# An antibody Fv against a bacterial HicA family toxin

A glutamine on one of the target's strands is the most distinctive residue of this site, offering an amide that can both donate and accept hydrogen bonds. The target is a bacterial HicA family toxin from a type II toxin-antitoxin system, and the binder is an antibody Fv.

Target sequence: MTRLPSPTGEEIIKALSKIGFQPVSQRGSHVKLRHVDGRTTIVPIHKGESIGKGLTAKILRDVDISKEEFLLLLSQ

Starting design: VH: QVQLVQSGAEVAKPGTSVKLSCKASGYTFTDYAIQWVKQRPGQGLEWIGTIDPKSGKAGYAQKFQGKATLTADKSSKTVYMHLSSLASEDSAVYYCARGEGPGYIPILYWGQGTSVTVSS VL: DIVMTQSHLSMSTSLGDPVSITCKASQDIFKFLAWYQQKPGQSPRRLIYSADTRDIGVPDRFTGSGAGTDFTFTISSVQAEDLAVYYCQQYFFFPNTFGGGTKLEIK

Predicted starting complex, target first:
Amino acid sequence: MTRLPSPTGEEIIKALSKIGFQPVSQRGSHVKLRHVDGRTTIVPIHKGESIGKGLTAKILRDVDISKEEFLLLLSQ
Amino acid sequence: QVQLVQSGAEVAKPGTSVKLSCKASGYTFTDYAIQWVKQRPGQGLEWIGTIDPKSGKAGYAQKFQGKATLTADKSSKTVYMHLSSLASEDSAVYYCARGEGPGYIPILYWGQGTSVTVSS
Amino acid sequence: DIVMTQSHLSMSTSLGDPVSITCKASQDIFKFLAWYQQKPGQSPRRLIYSADTRDIGVPDRFTGSGAGTDFTFTISSVQAEDLAVYYCQQYFFFPNTFGGGTKLEIK
């Protein structure tokens, strides 16, 4: 199994936008994403900084997609 | 080829409603959201909302909450926009549109537009 | 909602001259900005997305630049067929919002 990469917050937002998540608000470095079906997550954006593996895994659980799906979205 | 074919022009009286359609072809209908855009005569573009045909769920700009209702029919590959309580400011061309993915990604494919005229 | 401001409602230019159209966002939208061309009587056409990426089939004379809040759309050598209204659109924050448009007129 390929381990999760360490994407930036911007890369996560761009990847999740491909499946319908979009920022709806931002407080400081934290951007709230929402899908029209009601799913939400929070993604921190720190310029040039990667998101840790634990937080990345939480985000994927929030949006209900697999690591494999996420890797595909990142590569697109 | 991706195509979005919209219903014909509408003339309606104030206080009534209209239902516009947008038939999609050339792609997997449930994989892409459909967005709607309003353009009043001689004026700019206004984003109305988006619908996810897979779930049937829609999101709207605040200005259009309560005015527009989006629905999707998977069997006919058609999205509908219902405009309620028509007033003169609702006279416009309405476009359906699609981006390059299941989400809100910026519009690439546009329908031909449907003219709605609200006459007293 | 994010306000997108195109400061010029119209601009006049001569054939062959360069022209630049500006667009300013009320908040940081990074590079989530698209440019559309709408010719008289037609549906809009996307020319540029991600602030600076040209769509396939869009002539090289059309370019985009910028990030954050300040964006520019440039036509390096204006052609007769470039007579249109040009709109910017942000697609970072829901709801997506358009600029008011800039009409390009050719002297």

All structures were predicted, and each change in binding was a computational judgment of the modelled interface, not a measurement. The prefixes H: and L: mark the binder's heavy and light chains, and residues without a prefix belong to the target. Numbering is sequential along each chain and follows no antibody scheme.

In the starting model, that glutamine, Q22, formed hydrogen bonds with L:N96 and the backbones of L:Y91 and L:F92, all in CDR-L3. The L:F94 backbone paired with that of P23. CDR-H3 lay against S17, K18 and I19 on a helix, H:K57 rested on the V36–D37 loop, and L:F30 touched E10 and I45. Each trial was built on and compared with the reference, meaning the best design up to that point.

## The strand contact and the heavy-chain loops

Trial 1 made L:F93G in CDR-L3, where the phenylalanine had packed against P23, S25 and Q26. Predicted binding was much weaker, and the starting design remained the reference. The variant could not be placed reliably on the target. Glycine removes the ring and loosens the backbone, so the loop probably lost both a packing surface and some of its shape.

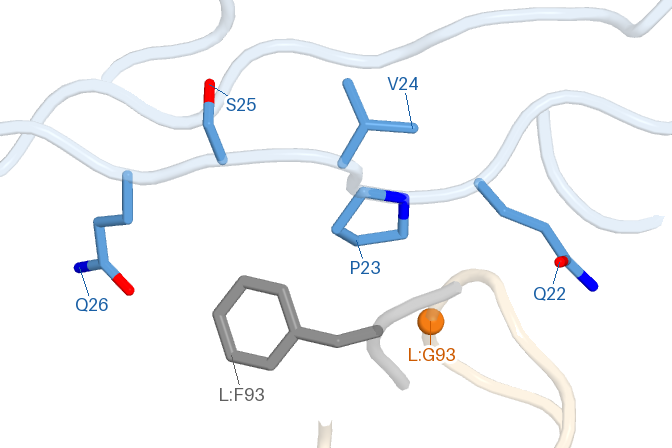
L:F93G is shown with Q22, P23, V24, S25 and Q26, with the old side chain in gray, the new one in orange and target residues in blue. Only one of the repeated predictions is pictured each time, with dashes for its possible hydrogen bonds; the text follows the consensus of the predictions, so the two can differ.

Trial 2 combined H:D52Y + H:G101S. The aspartate in CDR-H2 had only grazed H35 and V36, and the glycine in CDR-H3 had only grazed K18. The pair gave stronger predicted binding and became the reference. H:Y52 packed on H35 and V36, and H:S101 on K18. The H:G103 backbone gained a hydrogen bond to the K18 backbone, while H:P102 lost its packing on K18 and I19. A larger, uncharged side chain plausibly suited the histidine and valine better than a short carboxylate, although neither substitution was tested alone.

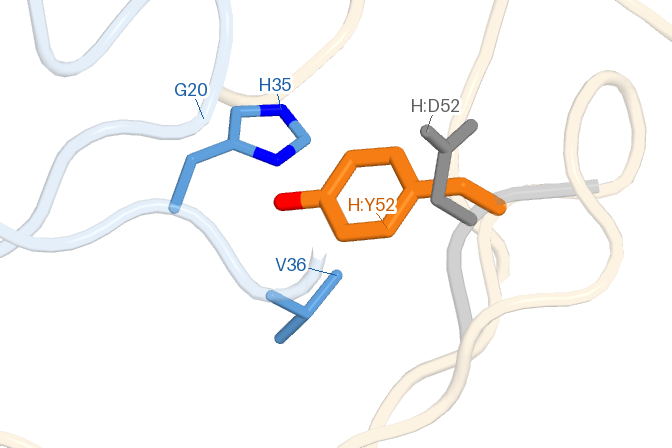
H:D52Y is shown with G20, H35 and V36.

Trial 3 introduced H:I105Y at a CDR-H3 position in marginal contact with Q22. Binding was predicted to be far weaker, so the substitution was dropped. The tyrosine reached K14, and H:P102 regained I19. However, the hydrogen bonds from H:G103 to K18 and from L:Y91 to Q22 disappeared, as did H:K57 packing on D37. These scattered losses suggested that accommodating the ring had shifted the binder on the target.

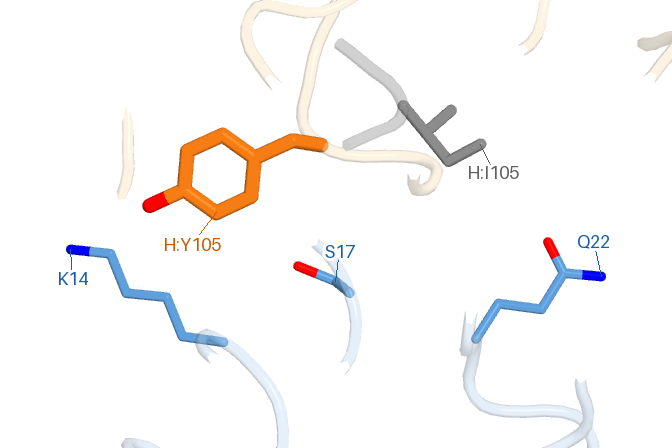
H:I105Y is shown with K14, S17 and Q22.

In trial 4, H:G103N replaced the CDR-H3 glycine that made the backbone hydrogen bond with K18. Predicted binding weakened sharply, and the reference stood. No dependable bound arrangement emerged. Glycine allows close backbone approaches and unusual turns, either of which a side chain might have hindered at the end of the target helix.

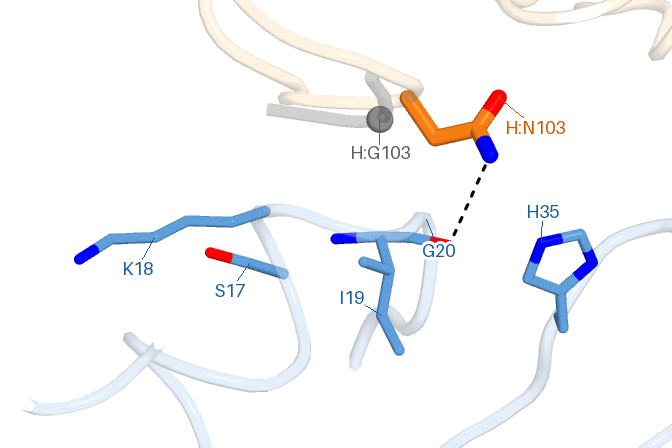
H:G103N is shown with S17, K18, I19, G20 and H35.

Trial 5 tested H:P102G + L:S50K + L:Y91L. The proline had lightly touched K18, the CDR-L2 serine had lightly touched K14, and the tyrosine's backbone had bonded to Q22. The combination was set aside, with much weaker predicted binding. Its placement on the target was uncertain. A floppier CDR-H3, a positive charge near K14 and the loss of an aromatic ring in CDR-L3 were all possible causes.

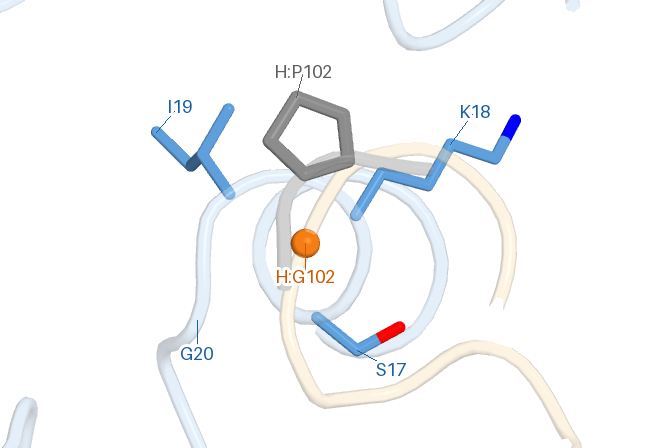
H:P102G is shown with S17, K18, I19 and G20, with the variant laid onto the earlier design's pose.

## The helix face and its surroundings

Trial 6 made H:Y52M + L:F32W + L:N96Q. H:Y52 had packed on H35 and V36, L:F32 in CDR-L1 had packed on E10, I13 and K14, and L:N96 had hydrogen-bonded to Q22. Predicted binding was stronger, and all three substitutions entered the reference. Methionine kept the H35 and V36 contacts, so these did not require a ring. Tryptophan covered I13, K14 and S17, whereas L:Q96 only brushed Q22. The broad indole may have fitted the helix face better, but this trial could not apportion the gain.

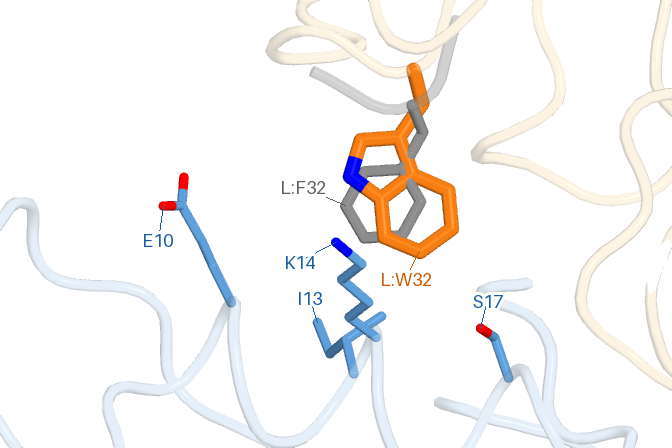
L:F32W is shown with E10, I13, K14 and S17.

Trial 7 paired H:G103S + L:F93A. In the new reference, the glycine lay in loose contact with S17 through G20, and the phenylalanine still covered P23, S25 and Q26. The result was far weaker predicted binding, and neither substitution was kept. The complex could not be modelled with confidence. Both positions had already proved sensitive on their own, so either the added side chain or the missing ring could have been responsible.

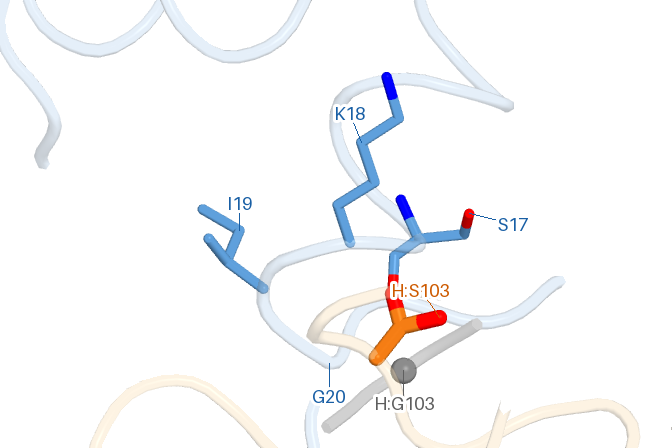
H:G103S is shown with S17, K18, I19 and G20.

Trial 8 placed H:Y104L in CDR-H3, where the tyrosine's backbone had formed a hydrogen bond with that of S17. Predicted binding was weaker, leaving the reference unchanged. Leucine packed on Q22, but the bond to S17 was absent. Since leucine has the same backbone groups, the effect was presumably indirect, with the aromatic ring helping to position the loop.

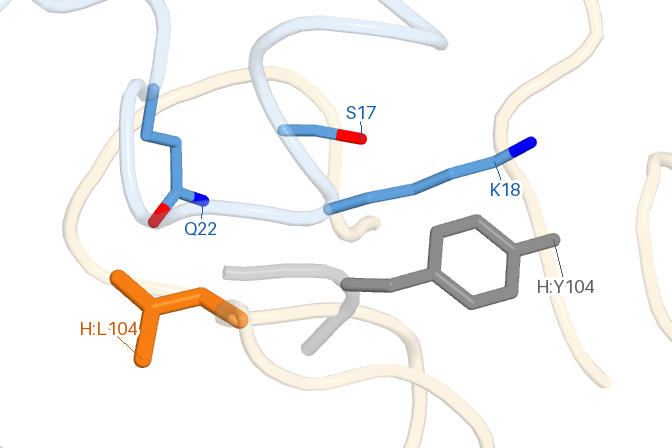
H:Y104L is shown with S17, K18 and Q22.

Trial 9 replaced two glycines through H:G59T + H:G103T. The first, in CDR-H2, had skimmed V36, and the second had skimmed S17 through G20. This variant had much weaker predicted binding and was discarded. H:T59 packed on V36, while H:T103 hydrogen-bonded to the backbones of S17, K18 and G20 and packed on K18, I19 and G20. The bond between H:Y104 and S17 was lost. The added contacts did not explain the outcome. Strain from a branched residue at either glycine position may have outweighed them.

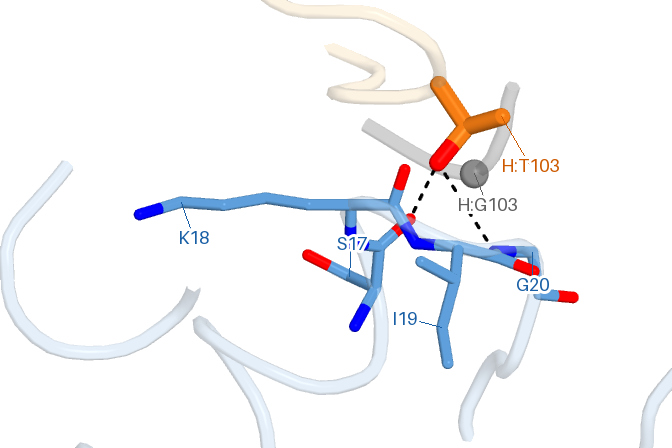
H:G103T is shown with S17, K18, I19 and G20.

Trial 10 combined H:A58K + H:G103N. The CDR-H2 alanine had been at the edge of V36, and the glycine had again lain loosely along S17 through G20. Binding was predicted to be much weaker, and the reference was retained. The lysine found no stable partner on the target, the asparagine packed on G20, and H:Y104 again lost its bond to S17. Together with trial 4, this pointed to a side chain at H:103 disturbing the loop, although the lysine may have contributed.

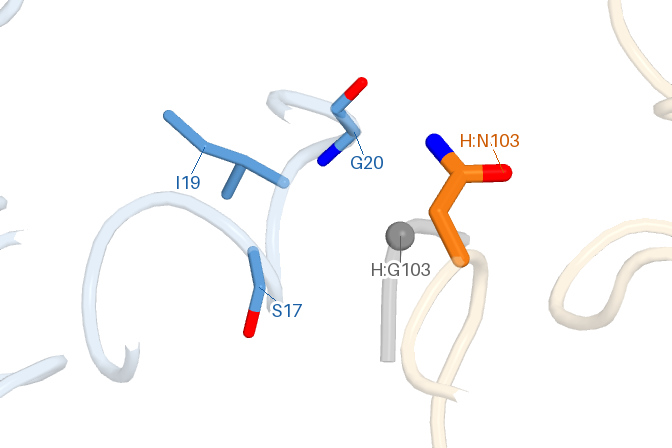
H:G103N is shown with S17, I19 and G20.

## CDR-L3 and the strand around Q22

Trial 11 made L:F92I, replacing a ring that had packed between I13 on the helix and P23 on the strand. Predicted binding became far weaker, and the phenylalanine stayed. The model offered no convincing bound position. Isoleucine is hydrophobic but shorter and branched near the backbone, and probably could not bridge the two surfaces.

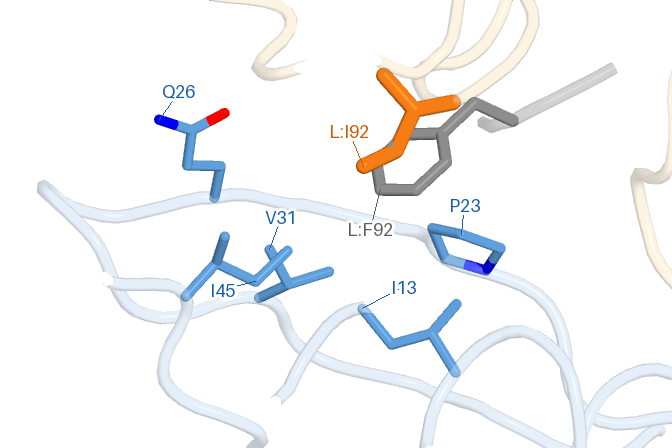
L:F92I is shown with I13, P23, Q26, V31 and I45.

Trial 12 put L:F92L at the same contact with I13 and P23. It too gave much weaker predicted binding and was not kept. The binder's placement was again unresolved. Leucine branches farther from the backbone, so the shared result implicated the size or flatness of the phenyl ring more than the branch point.

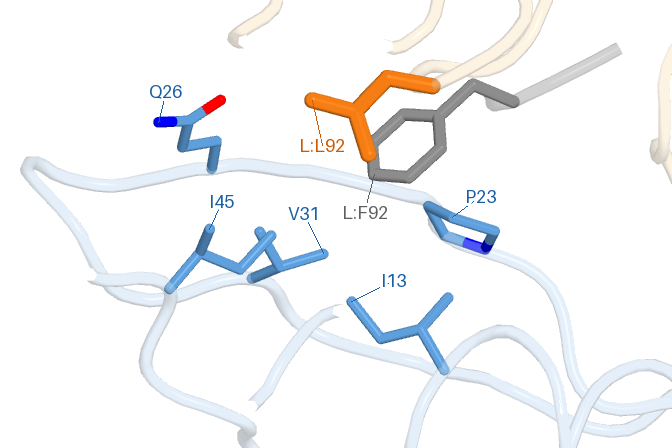
L:F92L is shown with I13, P23, Q26, V31 and I45.

Trial 13 tested H:S101G + L:Y91F + L:F93I. The serine and tyrosine had made faint contact with K18 and Q22, respectively, while the phenylalanine had packed on P23, S25 and Q26. Far weaker predicted binding left the reference in place. No reliable complex was obtained. Losing the L:F93 ring was a plausible cause, given trial 1, but the other substitutions could not be excluded.

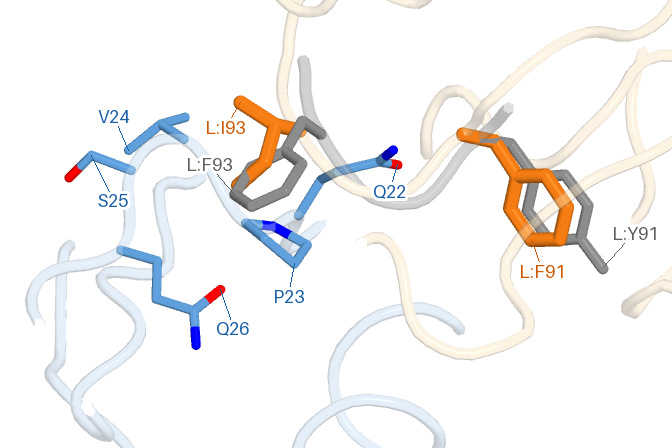
L:F93I and L:Y91F are shown with Q22, P23, V24, S25 and Q26.

In trial 14, L:Q96N restored the starting residue where glutamine had only brushed Q22. Predicted binding was stronger, and this variant became the reference. The asparagine hydrogen-bonded to Q22, the L:F92 backbone regained its bond to Q22, and H:Y104 packed on Q22 while giving up its bond to S17. The shorter side chain apparently held its amide at a better distance. This also suggested that the gain in trial 6 had come from H:Y52M, L:F32W or both.

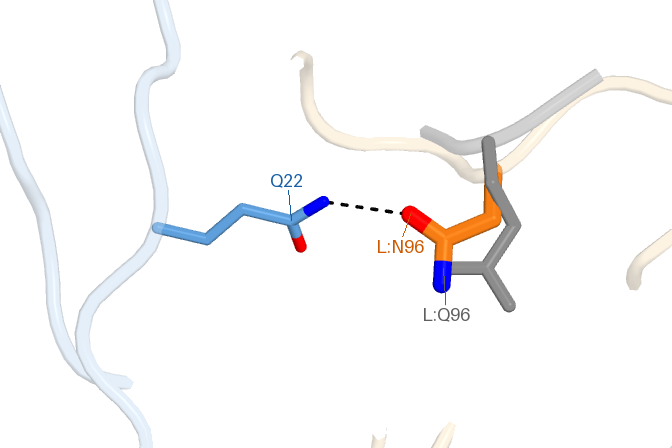
L:Q96N is shown with Q22.

Trial 15 combined H:Y104L + L:Y91T + L:F92L. H:Y104 had packed on and hydrogen-bonded to Q22, both light-chain residues had bonded to Q22 through their backbones, and L:F92 had also packed on I13 and P23. Predicted binding was much weaker, and the variant was rejected. It had no well-defined position on the target. Each leucine substitution had been unfavorable alone, so little could be inferred about the threonine.

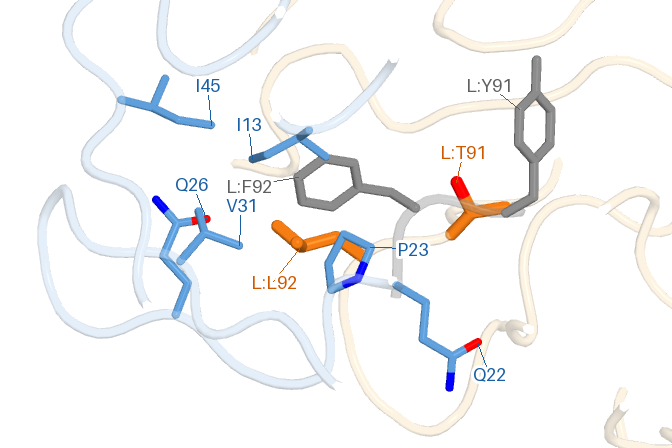
L:F92L and L:Y91T are shown with I13, Q22, P23, Q26, V31 and I45.

Trial 16 made H:A58M + L:F93Q, where the alanine had grazed V36 and the phenylalanine had covered P23, S25 and Q26. The pair gave far weaker predicted binding, and the reference held. The bound arrangement was uncertain. A flexible, polar glutamine probably could not replace the ring's flat packing surface, though the methionine's effect was not isolated.

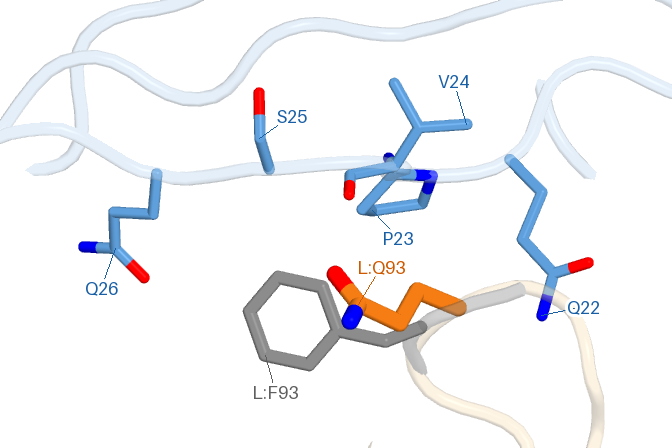
L:F93Q is shown with Q22, P23, V24, S25 and Q26, with the variant laid onto the earlier design's pose.

## The complex as a whole

The best design came from trial 14 and differed from the start by H:D52M + H:G101S + L:F32W. Its predicted binding was much stronger than that of the starting design, and its interface was modelled with confidence. In this model, L:W32 also hydrogen-bonded to E10, and H:G103 made its backbone bond with K18.

Final design: VH: QVQLVQSGAEVAKPGTSVKLSCKASGYTFTDYAIQWVKQRPGQGLEWIGTIMPKSGKAGYAQKFQGKATLTADKSSKTVYMHLSSLASEDSAVYYCARGESPGYIPILYWGQGTSVTVSS VL: DIVMTQSHLSMSTSLGDPVSITCKASQDIFKWLAWYQQKPGQSPRRLIYSADTRDIGVPDRFTGSGAGTDFTFTISSVQAEDLAVYYCQQYFFFPNTFGGGTKLEIK

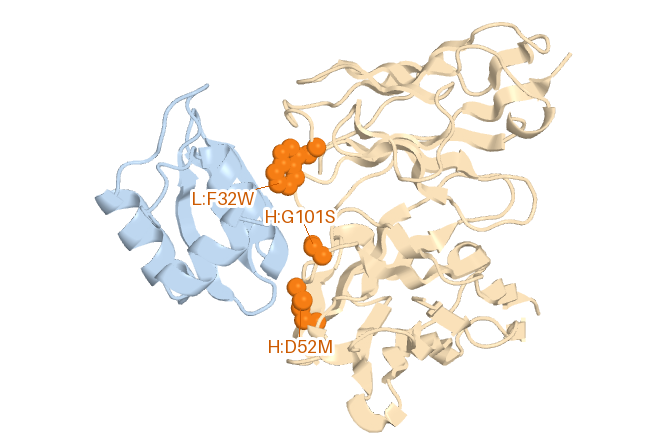
The whole final complex is shown with the target in pale blue, the binder in pale orange and the side chains that differ from the start as orange spheres.

## What the target wants from a binder

The predictions favored a binder organized around Q22 and the adjoining strand. Asparagine suited L:96 better than glutamine, and tyrosine suited H:104 better than leucine. Both bonded to Q22, as did the backbones of L:Y91 and L:F92, while L:F94 paired with the P23 backbone. Phenylalanine was preferred at L:92, against I13 and P23, and at L:93, against P23, S25 and Q26.

On the helix, the favored design placed tryptophan at L:32, serine at H:101 and glycine at H:103. Beside H35 and V36, it carried a sizeable uncharged residue at H:52. The gains at L:32, H:52 and H:101 came only in combinations, so their individual value remained uncertain.

The predictions argued against removing the rings at L:92 or L:93, adding a side chain at H:103, or enlarging H:I105 to tyrosine. Extra local contacts did not help when they came with the loss of existing backbone hydrogen bonds and no better fit around Q22.